# Designing a nanobody against a flavodoxin family protein

The starting design is a 125-residue nanobody that rests all three of its binding loops (CDRs) on an acidic face of its target, a flavodoxin family protein from Nitrososphaerota. However plausible they look, the structures and binding effects described here are computed, not measured.

Target sequence: MDLLVAFKNDAAGHNMAKHISQNMEKDGDMYRGKNFDLIEIDTPAISADWLDEQYDYDGFVFLSKTCS

Starting nanobody: QVQLVESGGGSVQAGGSLRLSCAASGNISSFRRVGWFRQGPGKEREGVASIKISDGRTYYTDSVKGRFTISQDNAKNTIYLQMNSLKPEDTAMYFCAGRDRAGPQLGDVEYFAYWGRGTQVTVSS

Computed backbone of the complex, before any changes:
Amino acid sequence: MDLLVAFKNDAAGHNMAKHISQNMEKDGDMYRGKNFDLIEIDTPAISADWLDEQYDYDGFVFLSKTCS
Amino acid sequence: QVQLVESGGGSVQAGGSLRLSCAASGNISSFRRVGWFRQGPGKEREGVASIKISDGRTYYTDSVKGRFTISQDNAKNTIYLQMNSLKPEDTAMYFCAGRDRAGPQLGDVEYFAYWGRGTQVTVSS
Repeated sequence: MDLLVAFKNDAAGHNMAKHISQNMEKDGDMYRGKNFDLIEIDTPAISADWLDEQYDYDGFVFLSKTCS
Repeated sequence: QVQLVESGGGSVQAGGSLRLSCAASGNISSFRRVGWFRQGPGKEREGVASIKISDGRTYYTDSVKGRFTISQDNAKNTIYLQMNSLKPEDTAMYFCAGRDRAGPQLGDVEYFAYWGRGTQVTVSS
């Protein structure tokens, strides 16, 4: 099962992503991990449907609470 | 190790059609996604279309939507690109490429690790 973890480009997202990405390899605009991949999302409206439209993964996880 | 071999390229008049084939030497199901890329004279190689091998879900770049169709056969060892309503701008070397891991629905060349040698498509006006 391949998971894409998305973080929003804000202070909370950057803090979480900084710790998680320490041992990940960058591949294009993505960070590759053993159990999941990580991507920074700079789009104001982010949803699982939007991510599924752009990315081929089995599941999606958001690192920070989004502004509704 | 799976090898990819393209065929079906050729010359055609504008408005015409061609069908490209990408045959895998091994089990194509070892790929998560197979795509077609193209490189015109003096241009960078760009993504055209891709298909998820497990379920057949497709993705197309905007310039080919409605004209090109990517598909796989029942044996799942061959991927096709049906190209309709061809334009001179579609003239390029077409490459089949595969990847065995997750990523963008299509993305840049760097996301694909397995490549064929290409087949030439020439569209005259």

Numbering runs sequentially along each chain, without an antibody scheme. The binder's R32 and R33 (CDR1), K52 (CDR2) and R99 (CDR3) all form salt bridges with D56, in a target loop. Binder R32 also pairs with target D2 and D58, and binder R57 with target D52. CDR3 runs along target Q54 to Y57 and reaches the strand residues D27, M30 and R32. Both chains have an arginine at position 32.

Each round is compared with the working design, the best so far.

## Round 1: P104K

Binder P104, in CDR3, lies against target Y55. With lysine there, is predicted binding increased, decreased or unchanged?

Greatly decreased, so the starting design stays. No reliable binding arrangement emerges to inspect. Proline may both shape the loop and suit the aromatic ring better than a flexible, charged chain does.

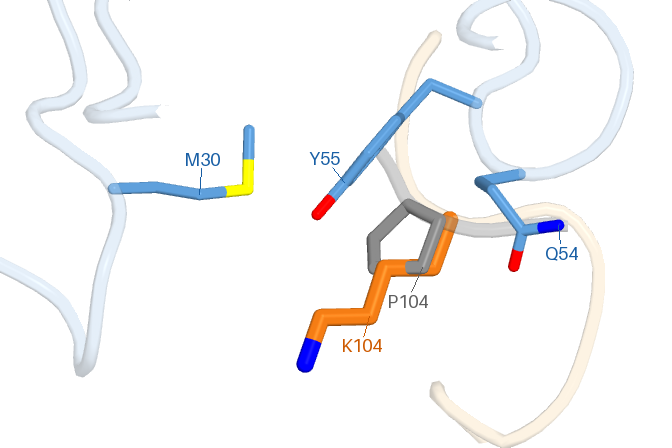
P104K, with the old side chain in gray, the new one in orange, and target M30, Q54 and Y55 in blue. Throughout, dashed lines are the polar contacts of just the one model drawn; a bond that most other predictions lack is treated as absent in the text.

## Round 2: R32K/R33E/R99F/Y111R

The three binder arginines all pair with target D56, while binder Y111 rests on target D27 and M30. In what direction, if any, do these four substitutions move predicted binding?

Steeply downward, and none is kept. The nanobody cannot be placed with confidence. Removing positive charge and adding a carboxylate near target D56 is a likely cause, though no substitution is isolated.

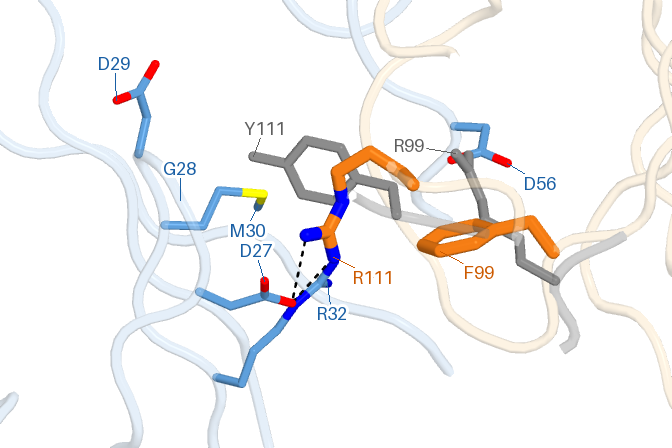
Y111R and R99F, shown with target D27, M30, R32 and D56.

## Round 3: D100E/Y111W

In CDR3, D100 has no lasting target contact, while Y111 touches target M30 and hydrogen-bonds to the backbone of D27 and D29. Is predicted binding impaired by D100E/Y111W?

Not at all; it is enhanced, and this becomes the working design. W111 hydrogen-bonds to target D27 and lies against M30 and R32, although binder A102 loses its backbone bond to that arginine. E100 remains unengaged. The broader indole ring may cover the strand surface better, but the gain belongs to the pair.

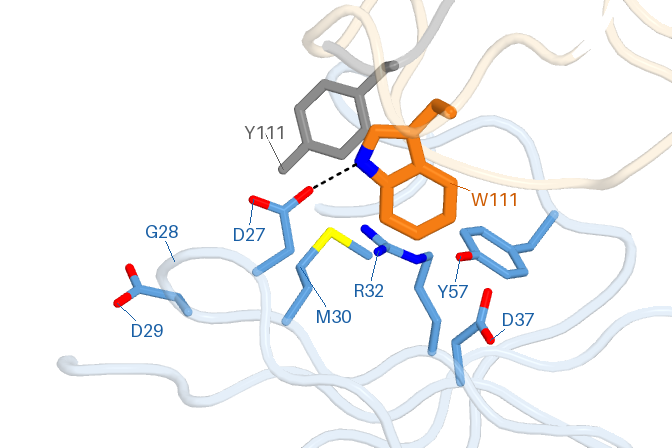
Y111W among target D27, M30, R32, D37 and Y57.

## Round 4: R32N/A102G/E110D/W111F

Binder R32 bridges three aspartates, A102 touches target D2 and Y57, E110 sits near target D27, and W111 hydrogen-bonds to it. Do these substitutions leave modelled binding stronger, weaker or unchanged?

Much weaker, so they are dropped. N32 only grazes target D56, and F111 keeps its packing but lacks the hydrogen bond. D110 still faces a like charge, while G102 gains backbone bonds to target D2 and R32. The lost salt bridges plausibly outweigh the gains.

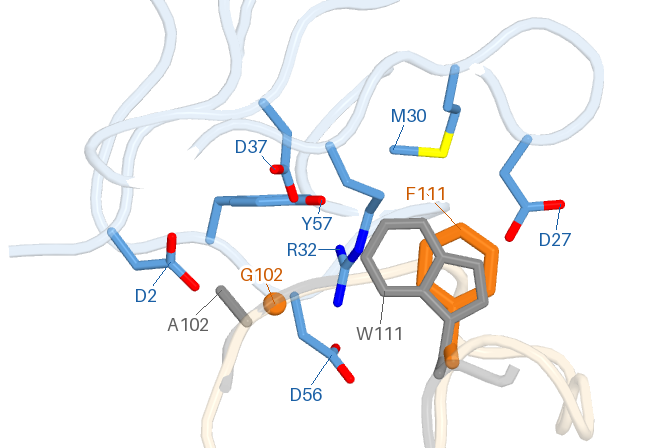
W111F and A102G, with target D2, D27, M30, R32 and Y57.

## Round 5: R32L

Here CDR1's R32, the partner of target D2, D56 and D58, changes alone. Which way, if any, does leucine move expected affinity?

Far downward, and arginine stays. L32 still touches target D56 but cannot form salt bridges, and binder K52 loses its own bridge to D56. This acidic cluster appears to need the charge and multiple hydrogen-bond donors that arginine supplies.

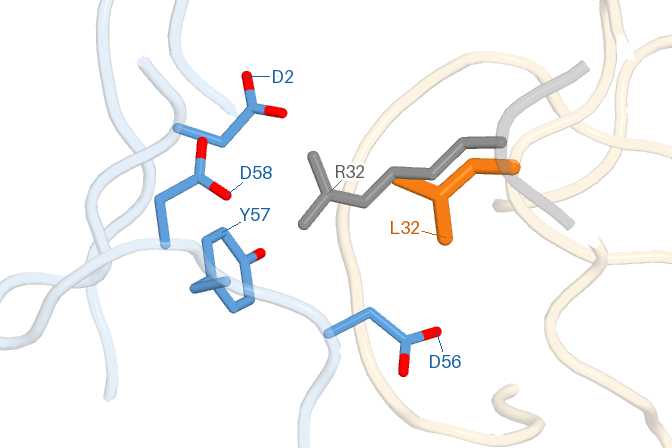
R32L beside target D2, D56, Y57 and D58.

## Round 6: R57Y/G103M

Binder R57, in CDR2, pairs with D52 on a target helix, and CDR3's G103 bonds backbone to backbone with target D56. Does R57Y/G103M impair computed binding?

Yes, severely, and the pair is discarded. The new tyrosine meets target Y55 and M103 still has a backbone bond to D56, but the nanobody shifts and its K52 loses hold of D56. A bulky side chain replacing glycine may force that movement.

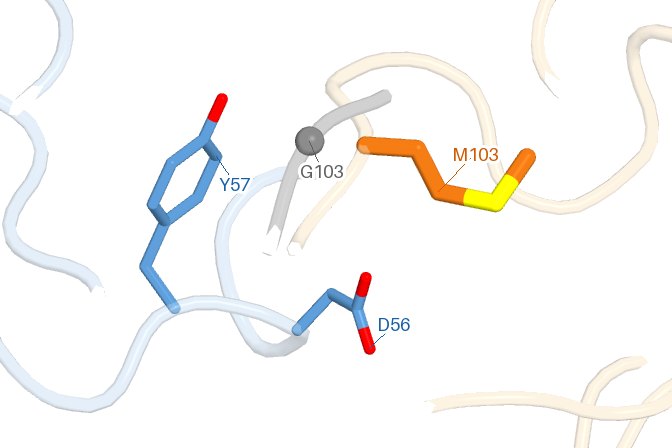
G103M next to target D56 and Y57.

## Round 7: R57F/R99Y

Binder R57 holds target D52, while R99 now only brushes target D56. With aromatic rings at both positions, does predicted binding rise, fall or hold?

It falls, so both arginines remain. Neither ring finds a steady partner. Losing two positive charges near an acidic surface could explain this, though their separate shares are unknown.

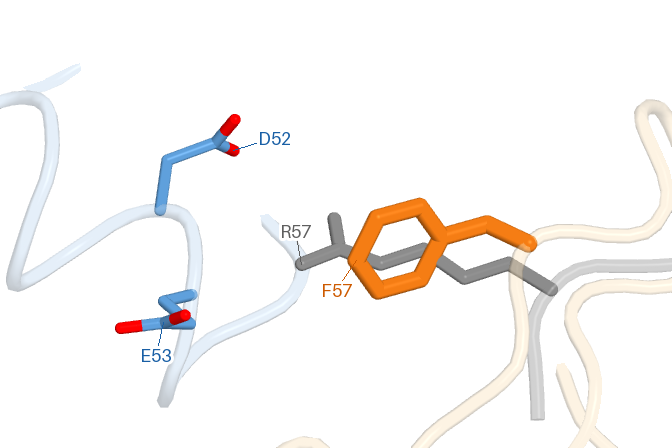
R57F with target D52 and E53.

## Round 8: K52L

CDR2's K52 lies against target D56 and forms a salt bridge with it. In what direction, if any, does K52L take modelled binding?

Downward, and the substitution is not kept. Leucine preserves the packing but loses the charge pairing, and binder P104 slips off target M30. A branched hydrocarbon is probably a poor neighbor for a carboxylate.

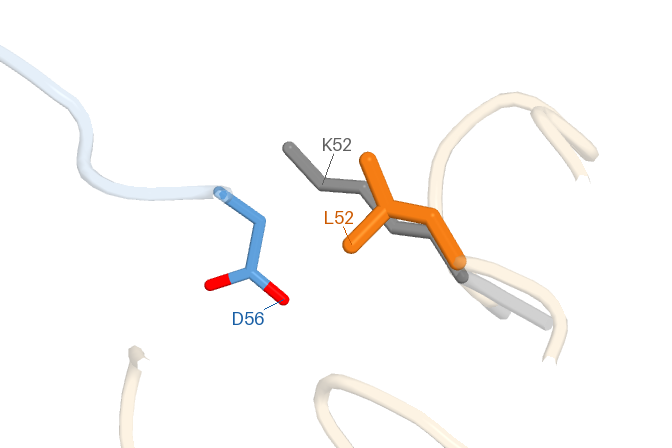
K52L beside target D56.

## Round 9: E110W

CDR3's E110 sits close to another negative charge, target D27. Is expected binding harmed by tryptophan there?

No, it is roughly preserved, and the working design stays as it is. W110 spreads over target E25, K26, D27 and R32, and the like-charge pairing disappears. These contacts do not explain why no clear gain follows.

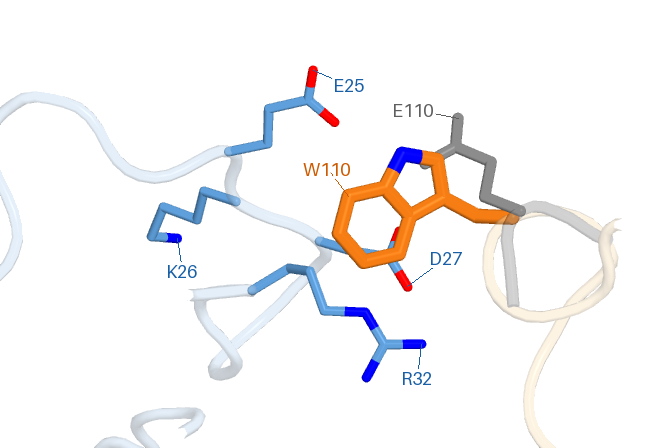
E110W with target E25, K26, D27 and R32.

## Round 10: K52A/A102G/Q105L/E110S

Binder K52 pairs with target D56, A102 touches target D2 and Y57, and E110 neighbors target D27. Binder Q105 lies along target Q54 to D56 and makes several hydrogen bonds to the target backbone. Is predicted binding increased, decreased or unchanged when all four change?

Increased, and all four enter the working design. L105 keeps the packing without those hydrogen bonds, G102's backbone bonds to target D2, and S110 bonds to target R32. A52 has no steady contact, but binder R32 and G103 both gain contact with target Y57. A closer-fitting loop and less repulsion may together repay the lost salt bridge.

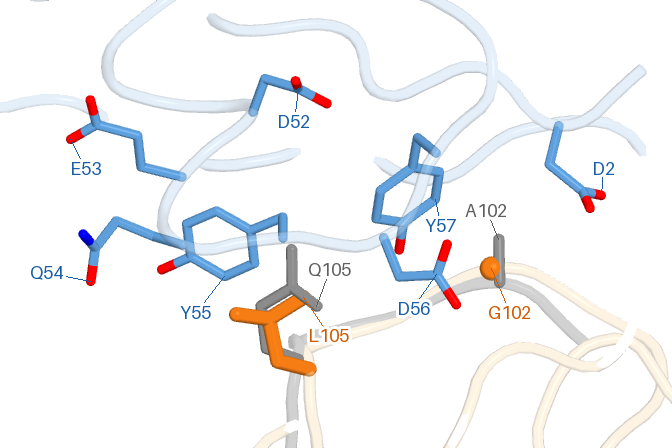
Q105L and A102G, with target D2 and the stretch from D52 to Y57.

## Round 11: G103Y/L105N

The backbone of binder G103 bonds to target D56 and Y57, and L105 covers target Q54 to D56. Where, if anywhere, does G103Y/L105N move computed affinity?

Sharply downward, so neither is carried forward. There is no dependable model of the complex. As in round 6, a large residue at 103 may crowd the backbone pairing, though both rounds include a second substitution.

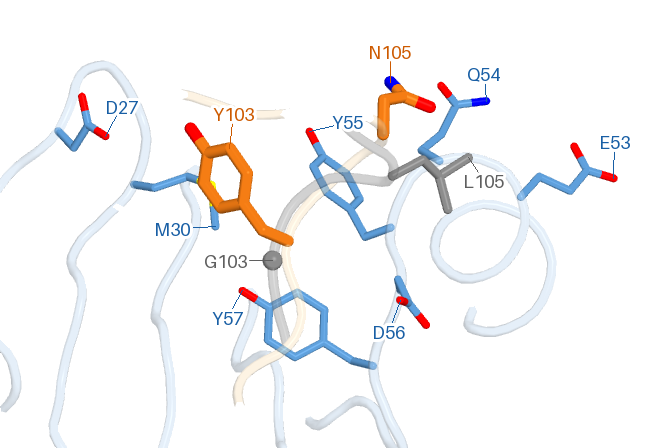
G103Y/L105N, with target D27, M30 and E53 to Y57.

## Round 12: L106K

CDR3's L106 makes no consistent contact with the target. Does lysine there impair predicted binding?

On the contrary, it improves it, and K106 joins the working design. The lysine only skims target Q54, but other contacts appear: binder P104 meets target M30, L105 bonds backbone to backbone with target Q54, and W111 reaches target D37. Added positive charge or a better-seated loop may be responsible.

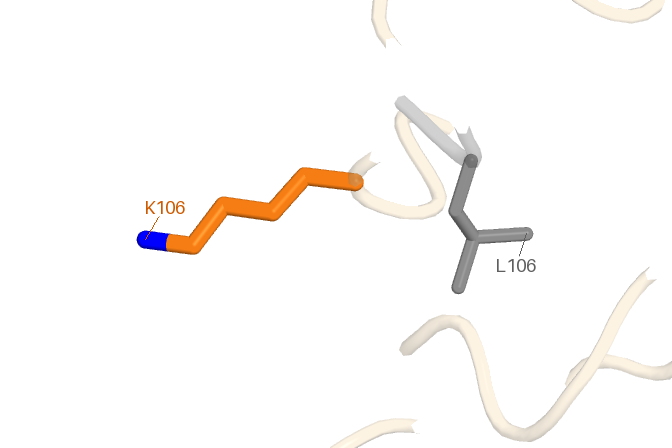
L106K, with no target residue near enough to be drawn.

## Round 13: R33Q/R57P/G102F/S110G

Binder R33 and R57 pair with target D56 and D52, respectively. G102 now lightly touches target D2, D37, D56 and Y57, and S110 hydrogen-bonds to target D27. Is modelled binding higher, lower or the same after these substitutions?

Far lower, and the set is dropped. No trustworthy placement is found. Possible causes include two lost salt bridges, a proline distorting CDR2, and a ring too large for position 102.

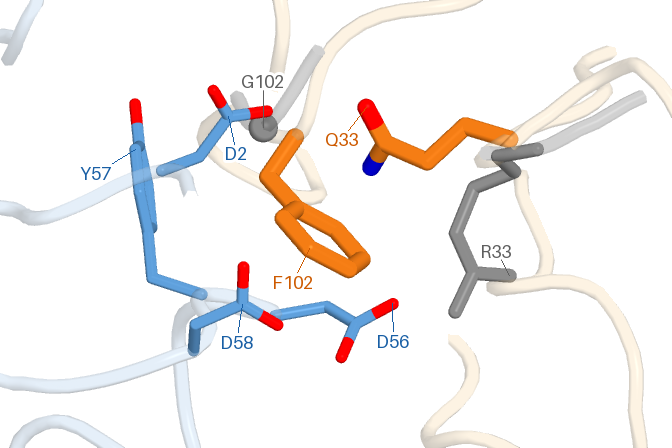
G102F and R33Q, with target D2, D56, Y57 and D58.

## Round 14: R33K/R101V/L105I/D108Y

Binder R33 pairs with target D56, and R101 now bridges target D2 and D37. L105 lines target Q54 to D56, while D108 sits near target D27. In what direction, if any, does expected binding move?

Downward, leaving the working design unchanged. I105 reproduces leucine's contacts, but K33 and V101 merely brush the target and Y108 finds no stable partner. The missing arginine salt bridges seem the likeliest cost.

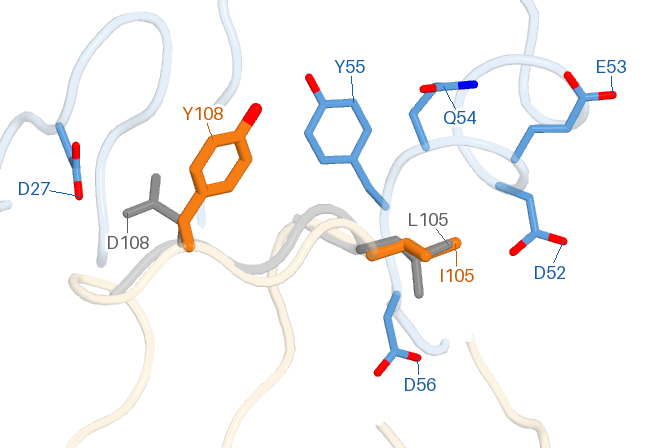
L105I and D108Y, with target D27 and D52 to D56.

## Round 15: R57N

Binder R57 holds target D52 through a salt bridge and a hydrogen bond to its backbone. Is computed binding impaired by asparagine?

No, it is about the same, and R57 is retained. N57 has no steady contact, so the link to D52 appears dispensable. The losses in rounds 6, 7 and 13 therefore probably reflect the accompanying substitutions or the particular residues placed at 57.

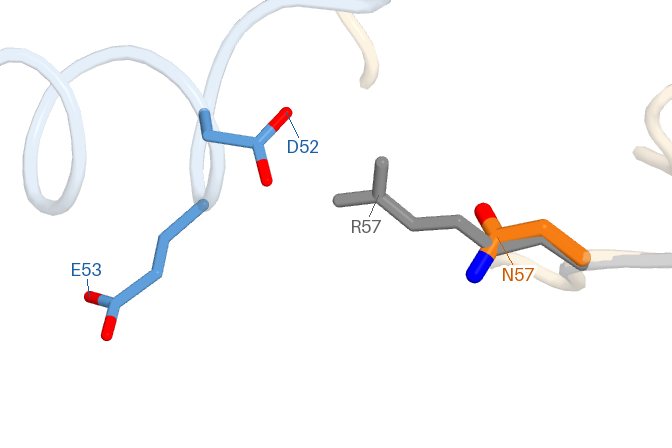
R57N with target D52 and E53.

## Round 16: G102A

Binder G102 sits lightly against target D2, D37, D56 and Y57. Does restoring alanine increase, decrease or preserve predicted binding?

It decreases it, so glycine stays. A102 presses against target D2 and Y57, but binder R32 loses its packing against D2 and G103 its hydrogen bond to Y57. Even a methyl group seems to disturb the fit, suggesting that glycine contributes in round 10 and is outweighed in round 4.

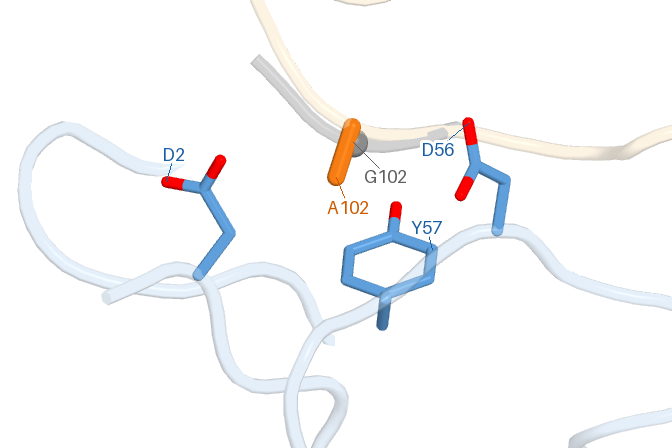
G102A among target D2, D56 and Y57.

## Round 17: D108N

CDR3's D108 places a negative charge near target D27. Which way, if any, does the neutral amide move modelled binding?

Neither way; it stays about level, and D108 remains. N108 makes only glancing contact with target D27, so the repulsion it removes is probably weak.

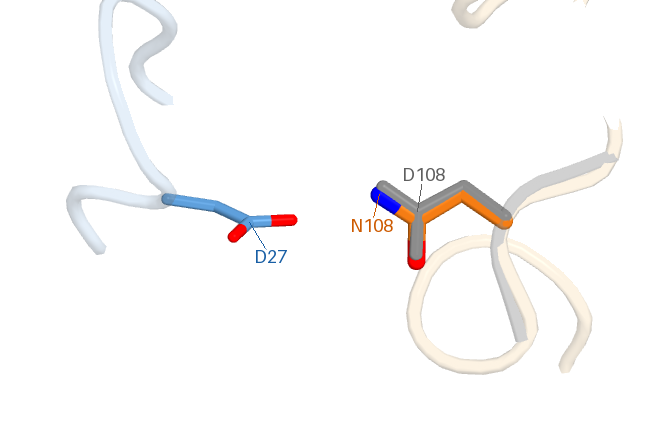
D108N near target D27.

## The resulting design

The best design overall comes from round 12 and carries K52A/D100E/A102G/Q105L/L106K/E110S/Y111W. It is predicted to bind far better than the start, and its interface is modelled with confidence.

Final nanobody: QVQLVESGGGSVQAGGSLRLSCAASGNISSFRRVGWFRQGPGKEREGVASIAISDGRTYYTDSVKGRFTISQDNAKNTIYLQMNSLKPEDTAMYFCAGRERGGPLKGDVSWFAYWGRGTQVTVSS

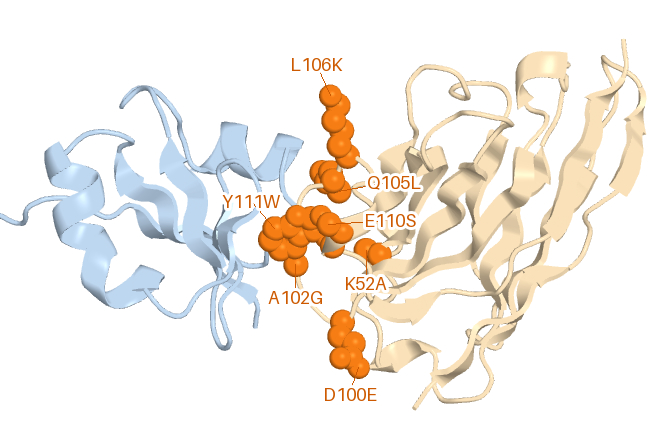
The whole final complex, with the target in pale blue, the binder in pale orange, and side chains that differ from the start as orange spheres.

## What does this target want from a binder?

The predictions favor positive charge facing the target's aspartates. The clearest case is binder R32, which engages target D2, D56 and D58. Binder R33 and R99 also pair with target D56, and R101 with target D2 and D37, although these three are only ever changed in combinations.

They also favor a close-fitting CDR3, with glycine at 102 and 103, proline at 104 against target M30 and Y55, and lysine at 106. Leucine at 105 along target Q54 to D56 and tryptophan at 111 over target M30, R32 and D37 supply packing, each arriving as part of a favorable group. Binder positions 57, 108 and 110 are more forgiving, each accepting a single substitution with little effect.

The predictions argue against leucine at binder positions 32 or 52, added bulk at 102 or 103, lysine at 104, and removing several interface arginines at once.